Fitting a helical minibinder to ACP synthase

A protein surface that mixes oily side chains with polar and charged ones poses an awkward problem: a binder has to push water aside without leaving the polar groups short of partners. This site on ACP synthase from Cyanobacteriota spreads such a mixture across strands, loops and helices. All structures and binding effects described here were computed rather than measured, so however plausible, they remain predictions.

The target sequence: MLHQQIKGLGLDIIPIHRIARIVDRYDGETLNLIFTAKEIERCQSAKDSHQYYAICFATKEAVSKALGTGLVDIDWNDIEAEITPQSLIIHLYNQASYQAKKRDIQNWSANWCNWNQHILVQVIAL

The starting binder, 66 residues with three helices: MTLLERRVLISTIAMNAVMEAKAKGEPELPKKADIAFEILKPLVKEKRLSPESPYDRAMRKRNGEN

Each candidate made one swap in the template, meaning the best design up to that point.

The first candidate carried Pro30→Ile in the binder's second helix, where proline rested against target Trp115. The predicted verdict was a large gain. Isoleucine met the same tryptophan, while binder Val18 reached target Leu120. The branched side chain may have covered the indole ring better, or removing proline may have eased the helix. This design became the template.

Glu65→Lys reversed a charge in the binder's tail, which had no lasting contact with the target. In summary, the model saw a neutral change. Lysine only grazed target Leu33, probably too peripheral a contact to matter, and the swap was dropped.

Those were the only differences either candidate had from its own template.

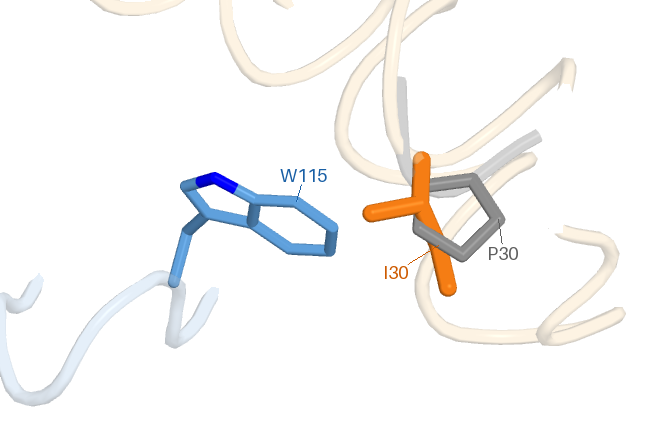
Pro30→Ile beside target Trp115, with the old side chain gray, the new one orange and target residues blue. Each close-up shows one of several predicted models, with close polar atoms joined by dashes; some don't hold up in repeat predictions, and the text doesn't count them.



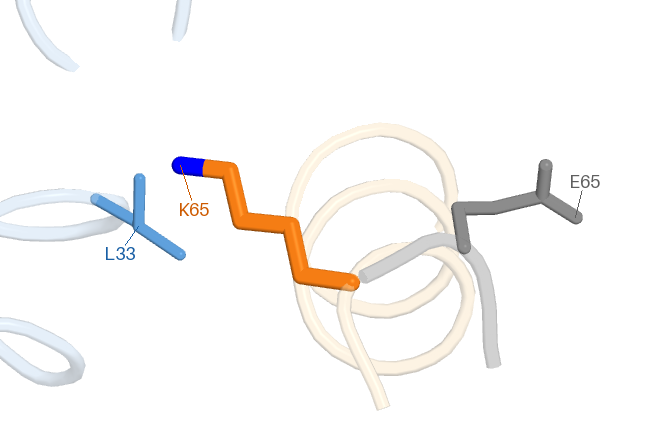
Glu65→Lys beside target Leu33.

Ala21→Trp enlarged a first-helix residue that sat against target Trp115. As a result, predicted affinity fell sharply. The new ring found no stable partner, and binder Val18 lost target Leu120. The space beside Trp115 apparently suited a methyl group but not a second indole, so alanine stayed.

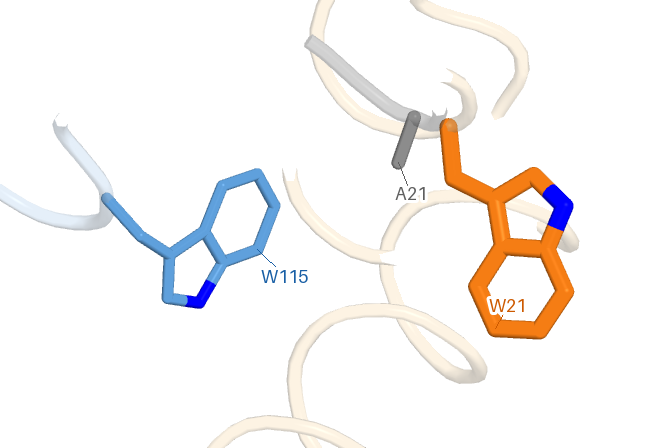
Ala21→Trp beside target Trp115.

Phe37→Met replaced a second-helix ring nestled among target Ile13, Trp115, His118 and Leu120. The swap left the modelled binding neither stronger nor weaker. Methionine kept Ile13 and Trp115 but lost the others, suggesting that a flexible hydrophobic chain could do the essential work. The template kept phenylalanine.

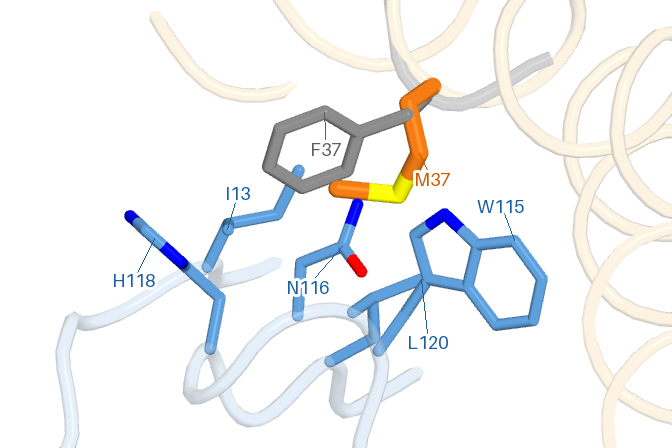
Phe37→Met among target Ile13, Trp115, His118 and Leu120.

Lys22→Arg altered a first-helix residue that leaned on target Cys113. Set against the template, the variant's computed affinity came out even. Arginine lay against target Asn114 instead, seemingly a fair trade between long, positive side chains, and was not adopted.

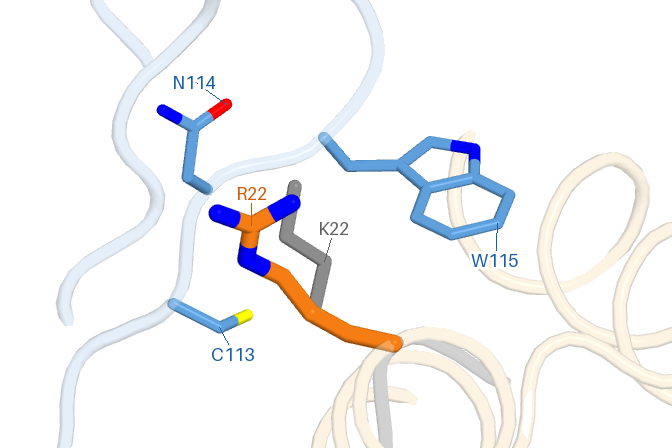
Lys22→Arg near target Cys113, Asn114 and Trp115.

Val8→Tyr changed a first-helix residue lodged among target Ile6, Leu9 and Ile124. Here the predicted consequence was weaker binding. Tyrosine held Ile6 and Ile124 but lost Leu9. A long ring with a polar tip probably fitted this aliphatic patch less well than compact valine, which was retained.

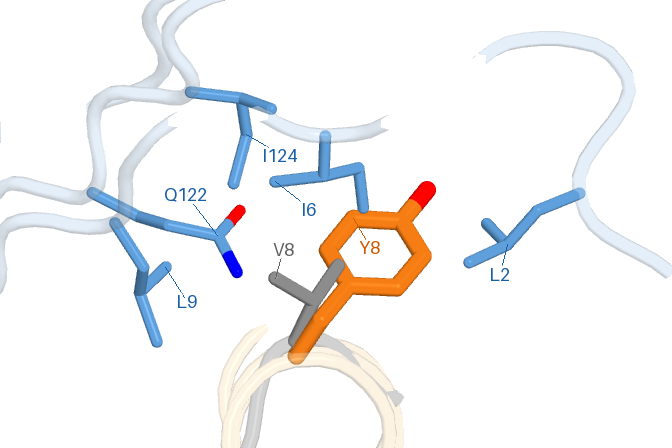
Val8→Tyr among target Ile6, Leu9 and Ile124.

Asn63→Val came in the third helix, where asparagine had no regular partner on the target. The computed verdict was neutral. Valine found none either, which likely explains the indifference, although binder Arg48 lost a salt bridge to target Glu61. The template was unchanged.

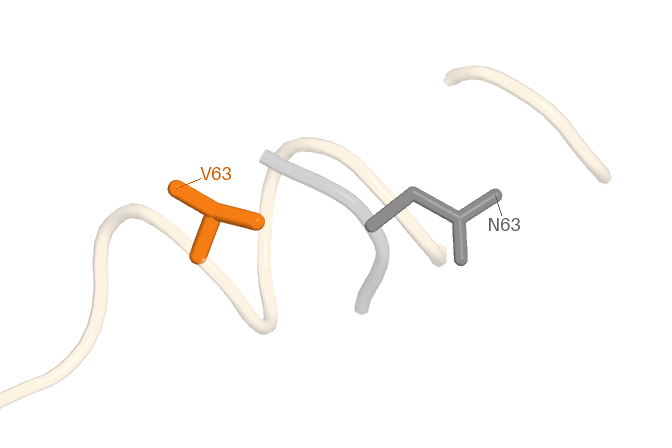
Asn63→Val, with the old binder laid onto the new pose and no target residue close enough to draw.

Lys41→Phe put a ring on the second helix where lysine had just brushed target Ile13. The prediction amounted to a setback. Phenylalanine made fuller contact with Ile13, but binder Val18 and Lys22 slipped from target Leu120 and Cys113, respectively. Those contacts also vanished in neutral candidates, so they do not readily explain the result. Lysine stayed.

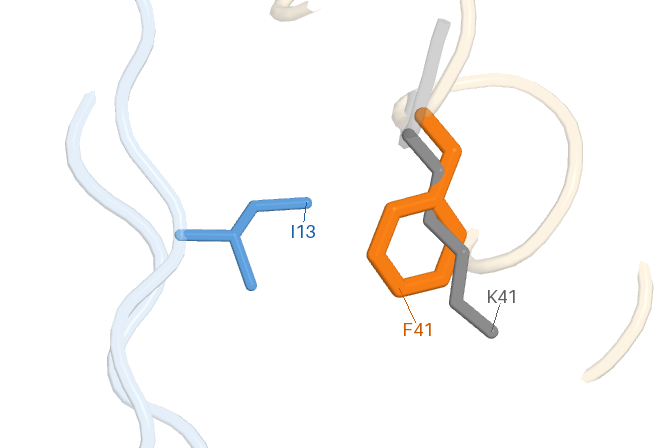
Lys41→Phe beside target Ile13.

Asp34→Val removed a second-helix carboxylate at a position that hydrogen-bonded to target Trp115. With this swap, expected affinity decreased. Valine only skimmed the tryptophan, and its side chain cannot accept a hydrogen bond. The indole seemed to need a polar partner as well as hydrophobic cover, and aspartate was kept.

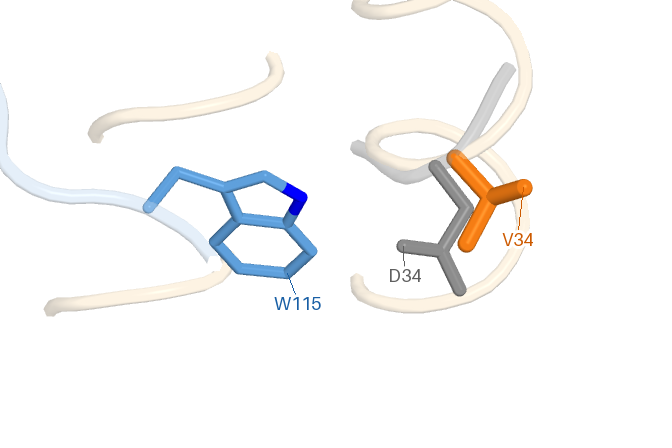
Asp34→Val beside target Trp115.

Lys41→Gly stripped away the binder side chain that lightly touched target Ile13. This rendered the binder far weaker in the prediction, and it was set aside. Glycine made no persistent contact. So faint a touch seems too little to account for the drop, and glycine's tendency to destabilize helices is a likelier cause. Lysine, helix-friendly and comfortable in water, may have supported this segment better than either glycine or phenylalanine.

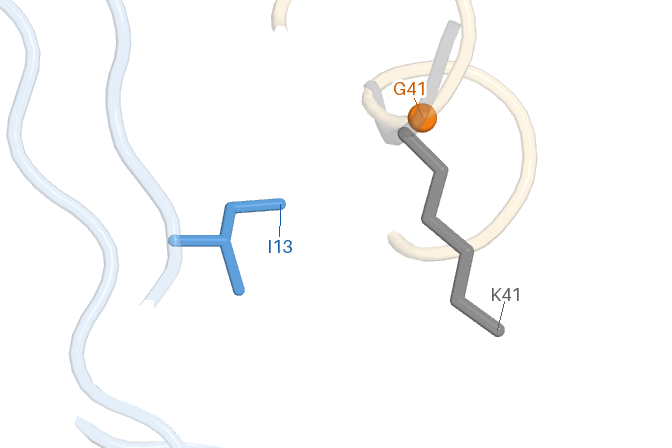
Lys41→Gly beside target Ile13.

Ser11→Asp added a charge to the first helix, where serine lay against target Leu11 and hydrogen-bonded to target Gln122. The variant's predicted affinity came out far behind the template's. Aspartate lost the bond and only brushed target Leu9, Leu11 and Gln122, while binder Leu4 and Leu43 parted from those leucines. Burying a carboxylate beside oily strand residues was probably costly. The swap was discarded.

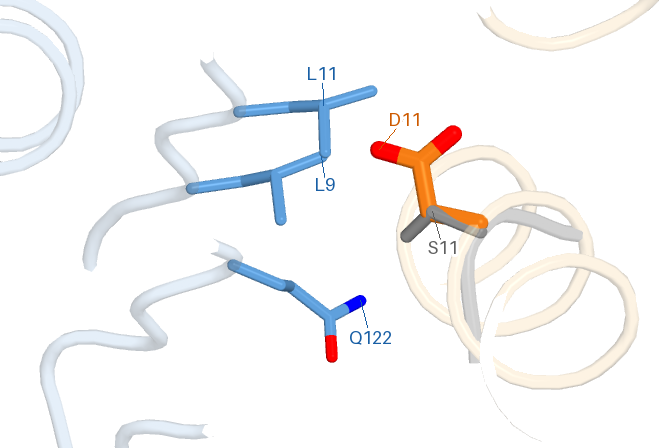
Ser11→Asp among target Leu9, Leu11 and Gln122.

Ser11→Ala removed just the hydroxyl from that binder serine, the partner of target Leu11 and Gln122. The consequence for modelled binding was a steep decline. Alanine still met Leu11 but could not bond to Gln122. Both replacements lost that hydrogen bond, which points to it as the reason serine mattered. Serine remained.

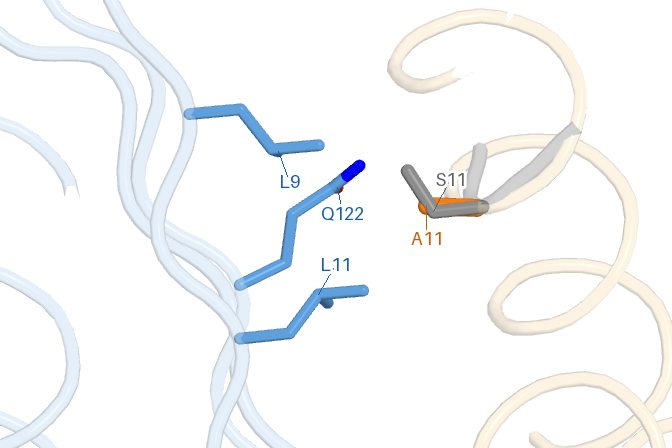
Ser11→Ala among target Leu9, Leu11 and Gln122.

Leu40→Met changed a second-helix residue on the fringe of target Ile13 and Leu120. The verdict from the model was neutral. Methionine settled against Leu120 while binder Val18 lost its hold on that residue, so the changes may have cancelled. The template kept leucine.

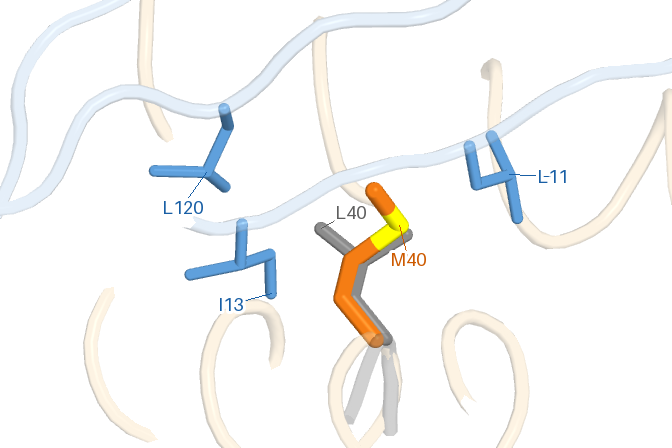
Leu40→Met near target Leu11, Ile13 and Leu120.

Arg62→Leu took a charge off the third helix, where arginine lay along target Tyr26 and Thr30. In sum, it was a predicted improvement. Leucine kept both neighbors and added target Ile34, and nearby contacts rearranged, with binder Ala58 reaching target Phe57. This largely hydrophobic patch plausibly preferred leucine to a charged group. The swap joined Ile30 in the template.

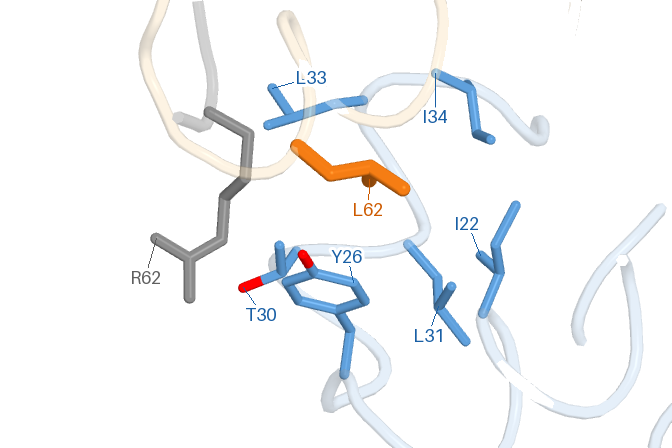
Arg62→Leu among target Ile22, Tyr26, Thr30 and Ile34.

Lys47→Leu replaced a second-helix lysine in glancing contact with target Lys65. As a result, computed affinity increased. Leucine tucked against target Leu9 and Leu11, and binder Leu49 met the target loop at Gly68 and Thr69. The swap likely extended the hydrophobic cover over the strand, and may also have relieved repulsion between the lysines. It was carried forward.

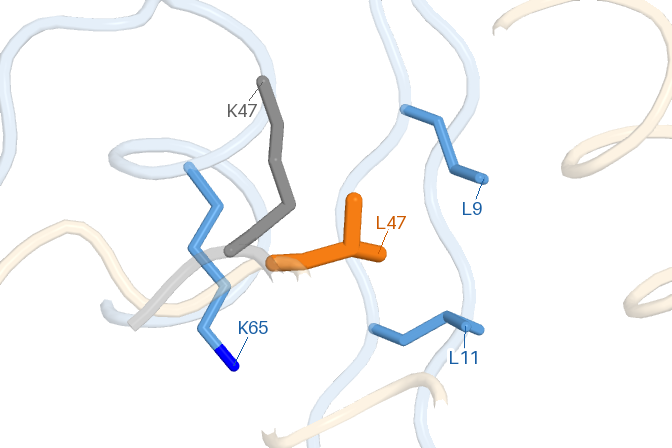
Lys47→Leu near target Leu9, Leu11 and Lys65.

Asn63→Leu revisited the third-helix asparagine, which in this template hydrogen-bonded to target Tyr26. The swap rendered the binder less potent in the model. Leucine reached target Arg18, Arg21 and Ile22 but gave up the bond, and binder Tyr55 lost Ile22. Asparagine had apparently acquired a job that it lacked when valine replaced it harmlessly, though the two replacements also differ in shape. It stayed.

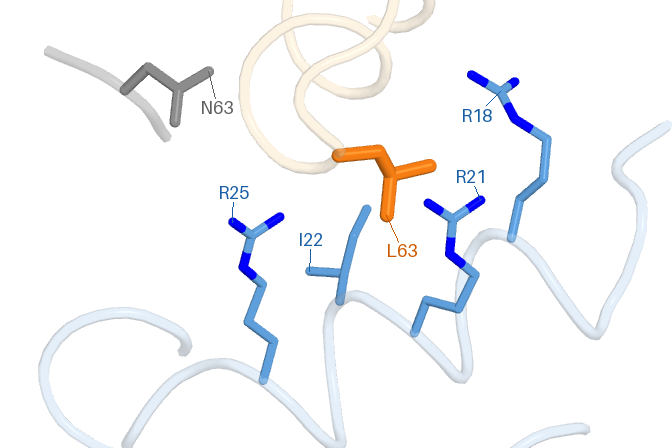
Asn63→Leu near target Arg18, Arg21, Ile22 and Arg25, with the old binder laid onto the new pose.

Lys22→Thr shortened the first-helix side chain resting on target Cys113. Against the template, predicted affinity came out level. Threonine merely grazed target Asn114 and Trp115, while binder Met15 picked up Cys113. Together with the arginine result, this suggested a tolerant position. The swap was not kept.

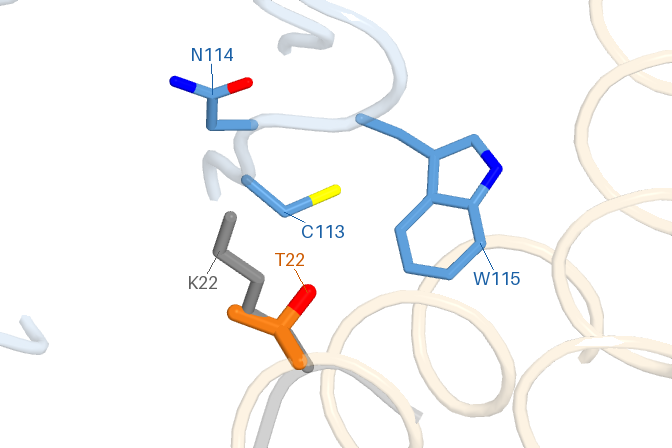
Lys22→Thr near target Cys113, Asn114 and Trp115.

The best design overall combined Pro30→Ile, Arg62→Leu and Lys47→Leu. It ranked far above the start in predicted binding, and its interface was modelled with confidence.

Its sequence: MTLLERRVLISTIAMNAVMEAKAKGEPELIKKADIAFEILKPLVKELRLSPESPYDRAMRKLNGEN

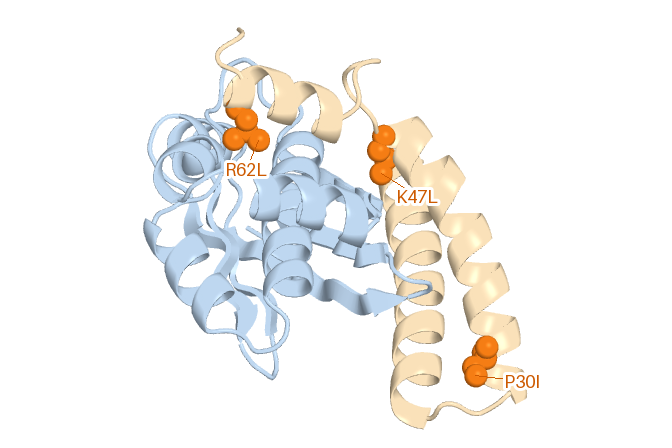
The whole final complex, with the target pale blue, the binder pale orange and the side chains that differ from the start as orange spheres.

The predictions favor a binder that covers this target's oily patches with moderately sized aliphatic side chains. That means binder Ile30 on target Trp115, binder Val8 and Leu47 along the strand bearing target Leu9 and Leu11, and binder Leu62 against target Ile22, Tyr26, Thr30 and Ile34. Binder position 21 is best kept small, while position 37 accepts either phenylalanine or methionine.

They also favor keeping the polar partners within that cover: binder Ser11 for target Gln122 above all, binder Asp34 for target Trp115, and binder Asn63 once it reaches target Tyr26. Binder positions 22, 40 and 65 tolerated the swaps tried. The changes to avoid are aromatic rings at binder positions 8, 21 and 41, glycine at 41, a charge at 11, and trading an established hydrogen bond for extra hydrophobic surface.